The target is an Lrp/AsnC family transcriptional regulator from Mycolicibacterium.

Target sequence: MPLDPVDREIIELLRQNARTPVSQIARQVGLSTGPVSRRIARLERTGVIKGYVAVVDEQAVGGIDAFSEVRLIGSIDTSEIEAMARNMPEIKEVYTVSGDPDALIRFRVESVDHLQRVVNAIRTSGKVLGTKTFIVLRSSDPHAGRTD

Starting minibinder sequence: SELERLRRRLERLADRIIELNERGELATSAELDEFIRTAQEWFFRSGRSLVAPAPEDGPGPLTDEQMNEIMASVARQVREFLERNR

Backbone model:
Amino acid sequence: MPLDPVDREIIELLRQNARTPVSQIARQVGLSTGPVSRRIARLERTGVIKGYVAVVDEQAVGGIDAFSEVRLIGSIDTSEIEAMARNMPEIKEVYTVSGDPDALIRFRVESVDHLQRVVNAIRTSGKVLGTKTFIVLRSSDPHAGRTD
Amino acid sequence: SELERLRRRLERLADRIIELNERGELATSAELDEFIRTAQEWFFRSGRSLVAPAPEDGPGPLTDEQMNEIMASVARQVREFLERNR
């Protein structure tokens, strides 16, 4: 379903701050609050807005971010890694890539022991030839705003 | 300064993990966790970034020895980074 310009502006305002009050959104798009509320509800119902998440300081909550490069046994399709990931909440993203490796997995764990368990679940799945793990000590988003 | 104290702590933790690895001994889970958390805090406060690749491991589950090799590799890379970026 195509989005109209007002829908796109609402989405952009919510991208910047999902806690923006409907009254403020309405003022900015030139509508009353009723029509804005109905548009937001439709965007949610139709899956254009899939949800809202808090962006958290992983240092404060003690998480470890990591990536694993995964090489698959030749008969295994990368869709099988995606299927396995659906049952592993630690896995946050799966990328099928060209060349070597076959896939790149981003995950978040609570400890080094937890990291070992997740990597071992992948390595003992019967699907992989090997993994290479990268620990992310810090990343930056040069376009993210400050949240302090 | 607090950042310099954190740097010195990170250096000590990294050196401990490297030393244990060179002797063929395992760091405890607490030592490994403390090292990673301290590294993340220093990189966060300093505004610097490092992604530390580990050597590729063969098939089968990672043993505690292999996990410690990965962590020692990370510790060596952190140590080298700190020396280059005084």

All structures and effects on binding described here are computed estimates, not measurements.

Step 1. What does p.Ala39Leu/p.Phe43Glu do to the starting binder? In its second helix, Ala39 grazes target Leu137, while Phe43 rests against target Leu137 and Arg138.

Prediction: The pair is expected to reduce affinity greatly, so the starting design remains the parent sequence. Leu39 reaches target Leu137, but Glu43 keeps only Arg138, and binder Gln40, Val51 and Met67 also lose contacts. Placing a carboxylate beside a nonpolar leucine is a likely cost, though the mutations are not tested separately.

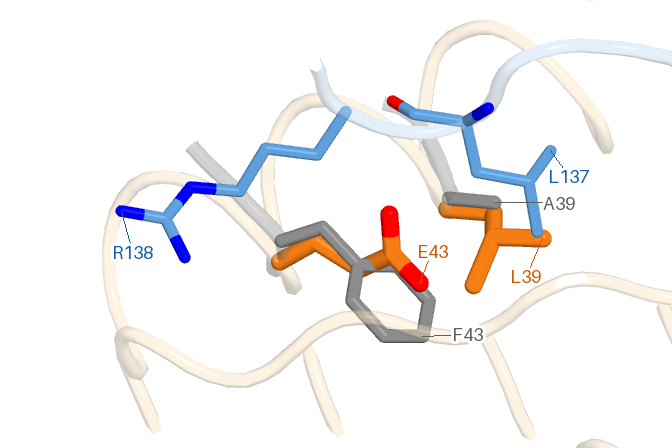
Binder p.Ala39Leu/p.Phe43Glu near target Leu137 and Arg138, with old side chains gray, new ones orange and target residues blue. Dashes in these pictures mark polar contacts in a single prediction; the discussion ignores those that don't recur across predictions.

Step 2. How does p.Gly47Lys/p.Leu62Glu fare in the binder's loops? Gly47 lies just within reach of target Arg138. Leu62 leans on target Val119 and Arg123, and its backbone hydrogen-bonds to Gln116 and Asn120.

Prediction: Binding is predicted to weaken sharply. Lys47 adds little, and although Glu62 forms a salt bridge with target Arg123, binder Gly58 and Gly60 lose their backbone bonds to that arginine. The new charge pair may disturb the loop's existing hold.

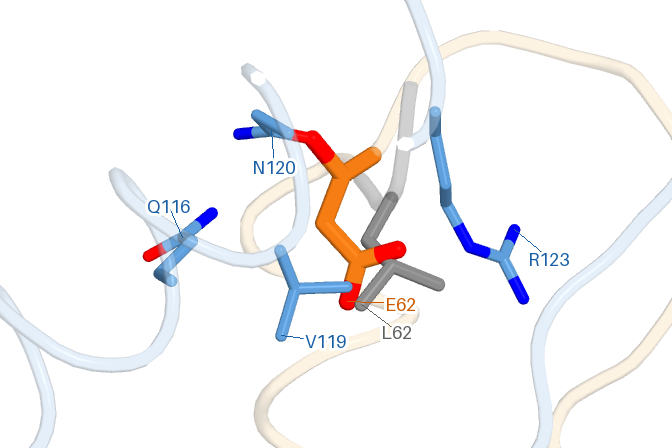
Binder p.Leu62Glu with target Gln116, Val119, Asn120 and Arg123.

Step 3. What follows from p.Ile36Trp/p.Arg37Gln/p.Gln40Tyr in the second helix? Ile36 touches target Ile64 and Ile135, and the Arg37 backbone bonds to target Gln59. Gln40 meets target Leu137 and bonds to the Gly63 backbone.

Prediction: Expected affinity is about the same, and the parent sequence stays. Trp36 adds target Leu137 and Tyr40 lies against target Gln59 and Leu137, but both hydrogen bonds disappear and Gln37 has no stable partner. Added nonpolar contact may offset the polar losses.

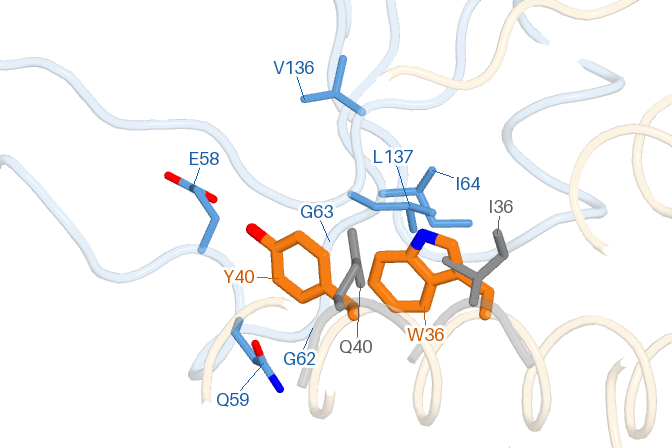
Binder p.Ile36Trp/p.Gln40Tyr with target Gln59, Gly63, Ile64 and Leu137.

Step 4. How does the binder respond to p.Gly60Ala/p.Leu62His? In the loop before the third helix, the Gly60 backbone bonds to target Arg123, and the Leu62 side chain meets target Val119 and Arg123.

Prediction: These mutations are predicted to weaken binding and are dropped. Both positions retain their backbone bonds, and His62 touches target Arg123 but not Val119. A polar ring may suit this spot less than an aliphatic chain, or the loop may need glycine's flexibility.

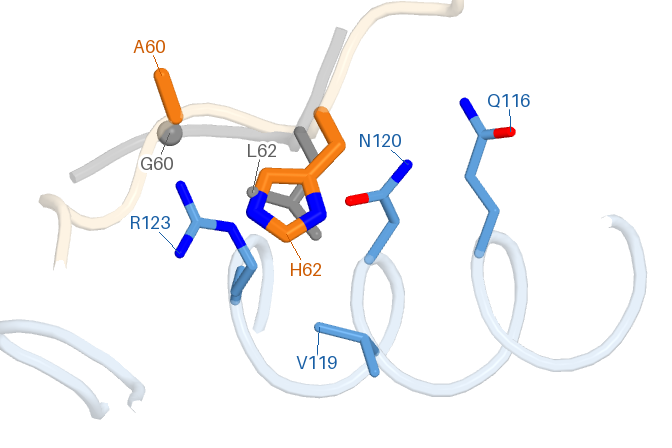
Binder p.Gly60Ala/p.Leu62His with target Gln116, Val119, Asn120 and Arg123.

Step 5. What happens with p.Asp33His/p.Leu50Ala/p.Met67Asp? Asp33, in the second helix, touches target Ser111 and bonds to the Val112 backbone. Leu50, in the binder's strand, meets target Leu137 through backbone pairing and packing. Met67, in the third helix, covers target Val112, Leu115 and Gln116.

Prediction: Affinity is expected to fall steeply, and the set is discarded. The binder cannot be placed reliably, so its new contacts are unknown. An aspartate facing a nonpolar patch is a plausible cause, but any of the three mutations could contribute.

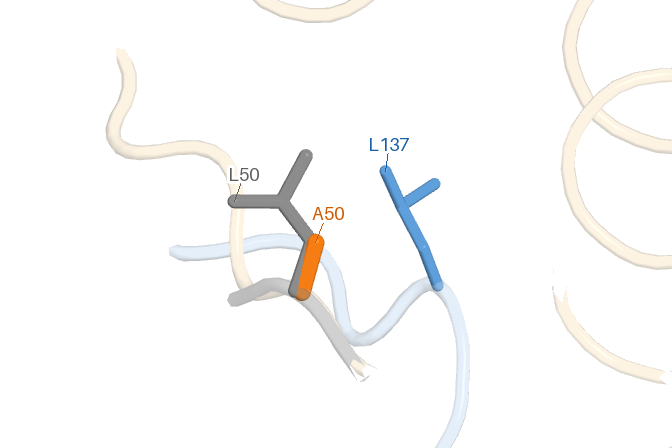
Binder p.Leu50Ala with target Leu137.

Step 6. What is the effect of p.Pro53Arg/p.Leu62Ile? Pro53, in the strand, sits against target Phe134, and loop residue Leu62 against target Val119 and Arg123.

Prediction: Predicted binding is essentially unchanged, so neither mutation is kept. Arg53 still meets target Phe134. Ile62 loses target Val119 but preserves the Arg123 contact and the backbone bonds, suggesting that another aliphatic shape is tolerated here.

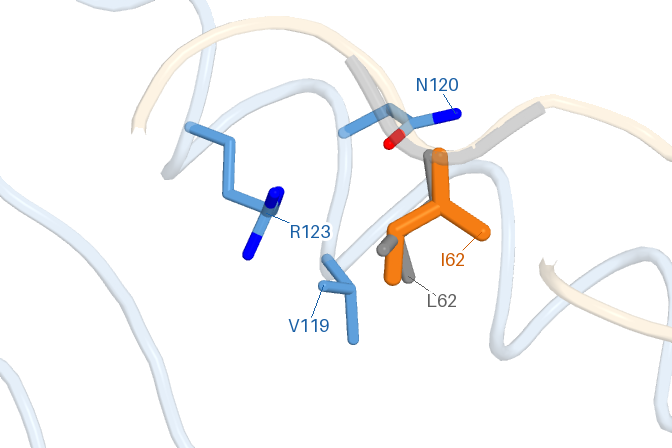
Binder p.Leu62Ile with target Val119, Asn120 and Arg123.

Step 7. Where does p.Ser49Asn/p.Glu56Tyr lead? In the loops flanking the strand, Ser49 skims target Arg138 and Glu56 makes a salt bridge with target Arg71.

Prediction: Affinity is expected to hold roughly steady, and the parent sequence is retained. Asn49 gains a hydrogen bond to target Arg138, while Tyr56 gives up the salt bridge and only brushes target Arg123, Thr131 and Lys132. The gain and loss may cancel.

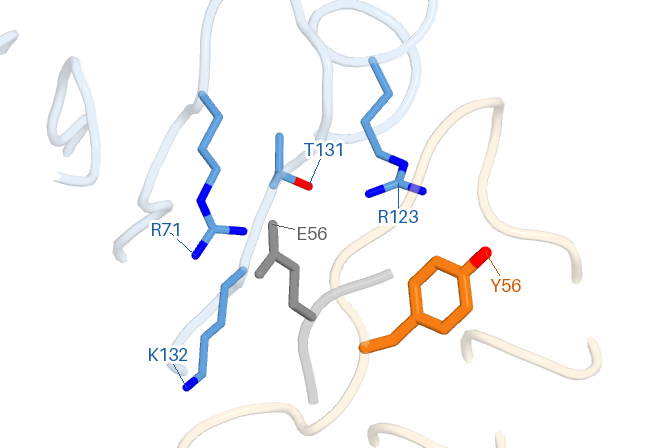
Binder p.Glu56Tyr with target Arg71, Arg123, Thr131 and Lys132.

Step 8. What about p.Phe43His/p.Leu62Ile? Helix residue Phe43 contacts target Leu137 and Arg138, and loop residue Leu62 contacts target Val119 and Arg123.

Prediction: The combination is expected to reduce affinity and is set aside. Both new residues keep those partners, though binder Met67 loses target Leu115. Since Ile62 is tolerated in step 6, suspicion falls on His43, whose smaller, more polar ring probably covers target Leu137 less well.

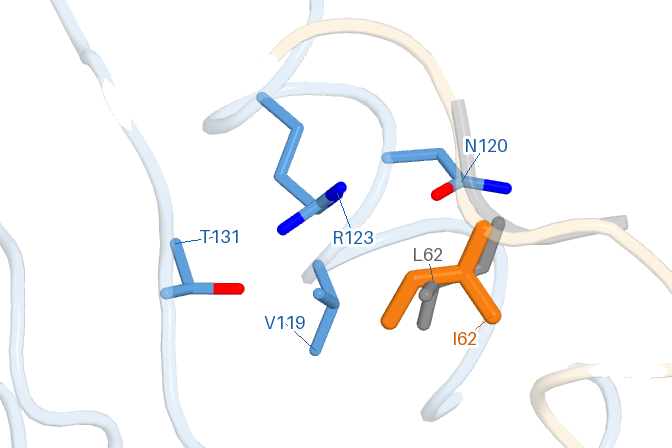
Binder p.Leu62Ile with target Val119, Asn120, Arg123 and Thr131.

Step 9. How does p.Phe44Ala/p.Ala54Ile compare with the parent sequence? Phe44, in the second helix, has glancing contact with target Asp57 and Arg138. Strand residue Ala54 pairs with the backbone of target Thr133.

Prediction: Little change in binding is predicted, and the pair is not adopted. Ala44 remains peripheral. Ile54 presses against target Thr133 and Ile135 but loses the backbone bond, and binder Val51 leaves target Phe134. Side-chain contact seems to compensate for poorer strand pairing.

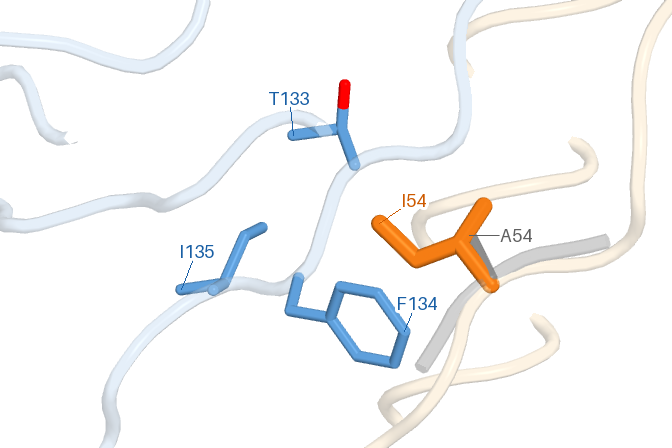
Binder p.Ala54Ile with target Thr133, Phe134 and Ile135.

Step 10. What comes of p.Pro61Glu/p.Met67Trp? Loop residue Pro61 rests on target Asn120 and Thr124, while Met67 reaches from the third helix to target Val112, Leu115 and Gln116.

Prediction: The pair is expected to enhance affinity and enters the parent sequence. Trp67 keeps methionine's partners, and binder Ile36 gains target Val112. Glu61 touches only target Asn120, and binder Leu62 loses target Val119. The broad indole ring plausibly covers the target helix more fully, although its contribution is not isolated.

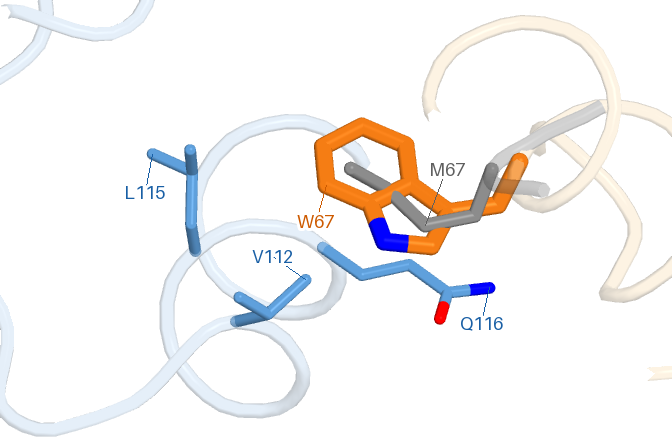
Binder p.Met67Trp with target Val112, Leu115 and Gln116.

Step 11. What does p.Ala39Glu/p.Phe43Val do in the second helix? Ala39 lies at the edge of target Leu137, and Phe43 spans target Leu137 and Arg138.

Prediction: A large loss of affinity is expected, so the parent sequence stands. Glu39 now contacts target Leu137 and Val43 keeps both partners, but binder Ile36 loses target Ile64. A charge against leucine and a smaller side chain at position 43 could each be costly.

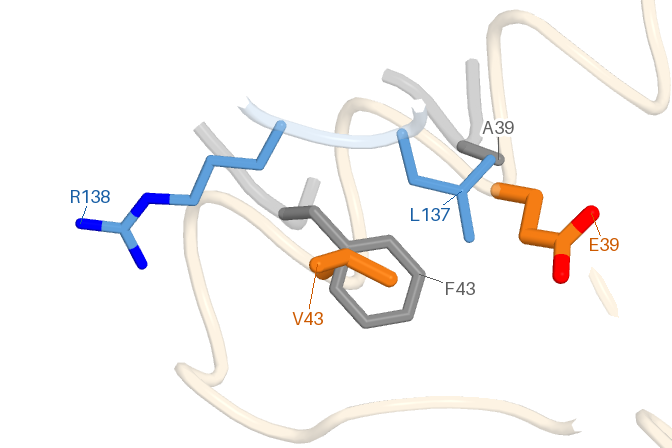
Binder p.Ala39Glu/p.Phe43Val with target Leu137 and Arg138.

Step 12. How does p.Ser29Asn/p.Glu56Lys/p.Asp64Leu play out? Helix residues Ser29 and Asp64 hydrogen-bond to target Asp113 and Gln116, respectively. In the current parent sequence, loop residue Glu56 bonds to target Arg123, Thr131 and Thr133 and touches Lys132.

Prediction: The trio is predicted to weaken binding greatly and is rejected. Those hydrogen bonds vanish, with Asn29 merely touching target Asp113 and Leu64 grazing target Gln116. Lys56 forms a salt bridge with target Asp100 but sits near the positive Arg71. Repulsion probably compounds the lost bonds.

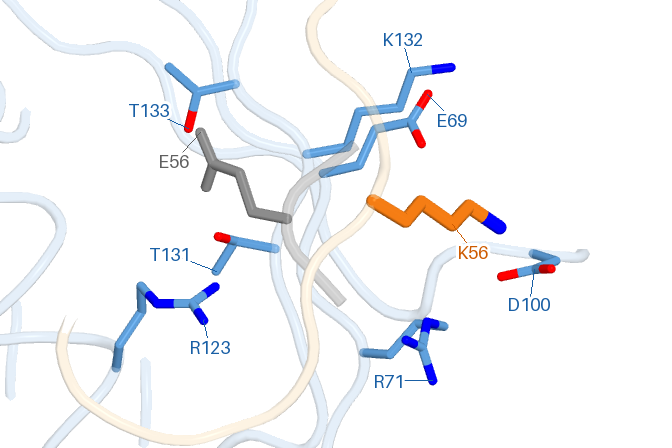
Binder p.Glu56Lys with target Arg71, Asp100, Arg123, Thr131 and Thr133.

Step 13. What results from p.Phe43Tyr/p.Val78Tyr? Phe43 lies against target Leu137 and Arg138, while Val78, in the third helix, only just reaches that leucine.

Prediction: Much weaker binding is predicted, and neither tyrosine is kept. Tyr78 settles on target Leu137 while Tyr43 retains only Arg138. Binder Ile36 and Met71 lose target Ile64 and Ile135, respectively. The added hydroxyl, the bulk at position 78, or both may crowd this nonpolar cluster.

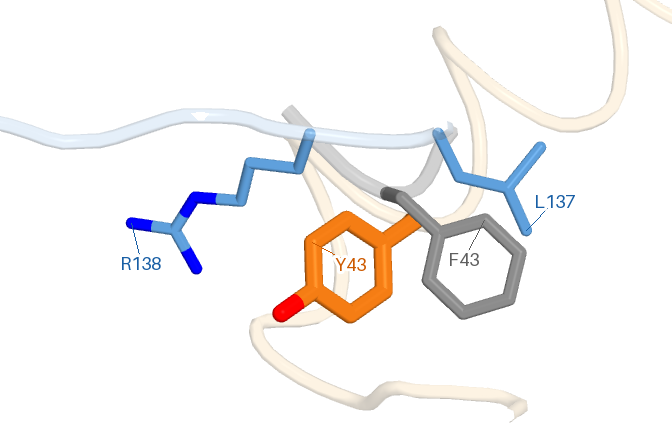
Binder p.Phe43Tyr with target Leu137 and Arg138.

Step 14. How does p.Pro59Asp/p.Met71Phe fare? Loop residue Pro59 lightly contacts target Arg123, Val128 and Leu129. Met71, in the third helix, bridges target Val112 and Ile135.

Prediction: The mutations are expected to reduce affinity and are left behind. The Asp59 backbone bonds to target Arg123, and Phe71 keeps methionine's partners. However, binder Trp67 trades target Val112 for Val119, and binder Asp64 loses its bond to target Gln116. The rigid ring may displace neighbors that flexible methionine accommodates.

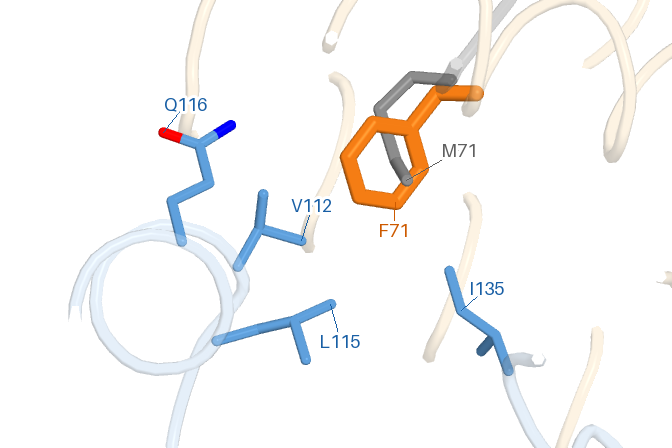
Binder p.Met71Phe with target Val112, Leu115, Gln116 and Ile135.

Step 15. What follows from p.Ser29Val/p.Thr63Gln/p.Asp64Thr? Ser29 hydrogen-bonds to target Asp113. Where the loop enters the third helix, Thr63 skims target Gln116 and Asp64 bonds to it.

Prediction: Binding is predicted to weaken, leaving the parent sequence in place. Val29 touches target Asp113 without a hydroxyl to offer, and Gln63 and Thr64 hardly engage target Gln116. As in step 12, the missing hydrogen bonds are a likely cause.

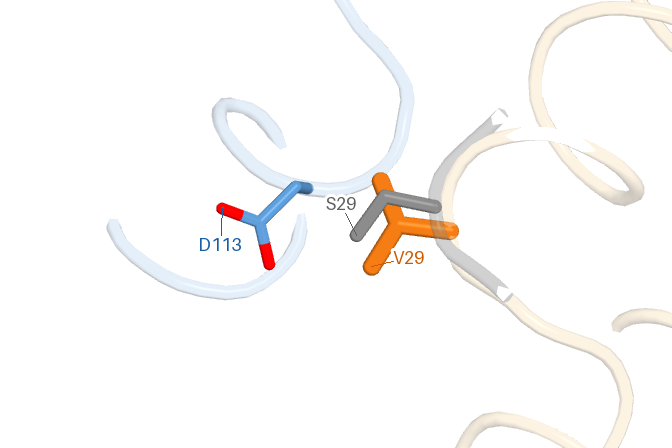
Binder p.Ser29Val with target Asp113.

Step 16. What happens with p.Arg37Phe/p.Pro53Leu/p.Leu62Ile? Helix residue Arg37 now bonds to the backbones of target Gly62 and Glu110, and strand residue Pro53 meets target Lys132 and Phe134. Leu62 touches target Arg123 and makes a backbone bond to Asn120.

Prediction: The set is predicted to strengthen binding and joins the parent sequence. Phe37 lies over target Gly63 and Ile64, Leu53 keeps proline's partners, and Ile62 adds a backbone bond to target Gln116. Binder Ala39 gains contact with target Leu137, while binder Gln40 and Leu50 bond to the backbones of target Gly63 and Leu137, respectively. The ring may help seat the helix, but the three mutations cannot be separated.

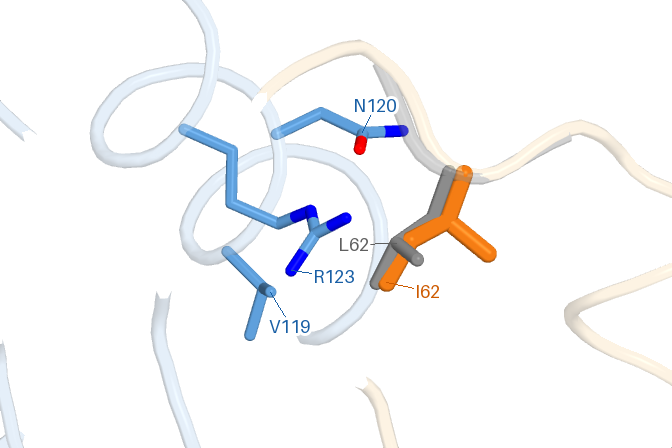
Binder p.Leu62Ile with target Val119, Asn120 and Arg123.

Step 17. What does p.Ala52Val/p.Pro55Ala do in the strand? Ala52 pairs with the backbone of target Ile135, and Pro55 has no consistent target partner.

Prediction: The pair is expected to enhance affinity and is carried forward. Val52 keeps its backbone bond and adds contact with target Leu137, while Ala55 pairs with the backbone of target Thr133. Binder Arg48 and Glu56 gain backbone bonds to target Arg138 and Arg123, respectively, though some packing along the strand is lost. Valine favors strands and alanine has the amide hydrogen that proline lacks, so better pairing is a reasonable explanation.

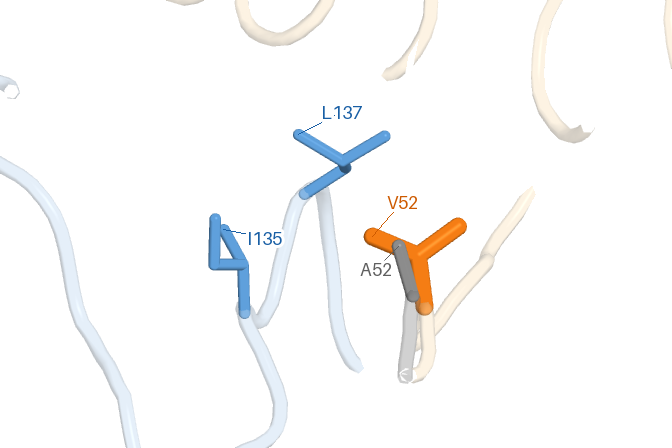
Binder p.Ala52Val with target Ile135 and Leu137.

The best design overall combines steps 10, 16 and 17 as p.Arg37Phe/p.Ala52Val/p.Pro53Leu/p.Pro55Ala/p.Pro61Glu/p.Leu62Ile/p.Met67Trp. It is predicted to bind far more strongly than the start, with a confidently modelled interface.

Final sequence: SELERLRRRLERLADRIIELNERGELATSAELDEFIFTAQEWFFRSGRSLVVLAAEDGPGEITDEQWNEIMASVARQVREFLERNR

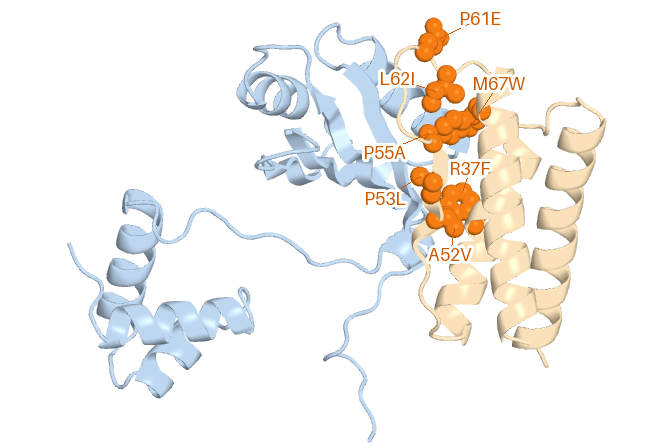
The final complex, with the target pale blue, the binder pale orange and side chains that differ from the start as orange spheres.

Against this target, the predictions favor a binder strand, residues 50 to 55, that pairs with the target backbone from Thr133 to Arg138. Its side chains are nonpolar in the best design: Val51 and Leu53 meet target Phe134, Val52 meets target Leu137, and alanine replaces proline at 55.

They also favor hydrophobic cover from the binder's helices: Ile36 and Phe37 by target Ile64, Phe43 on target Leu137 and Arg138, Trp67 on target Val112, Leu115 and Gln116, and flexible Met71 alongside. Around these, they favor short polar residues, with binder Ser29, Asp33 and Asp64 bonding to target Asp113, the Val112 backbone and Gln116, respectively. The preferred loop holds target Arg123 through its backbone and has leucine or isoleucine at binder position 62.

The cautions are inferred from combined mutations. In the binder, the predictions disfavor replacing Phe43, placing acidic residues at 39, 62 or 67, putting a positive charge at 56 near target Arg71, adding aromatic bulk at 71 or 78, and giving up the hydrogen bonds at 29 and 64.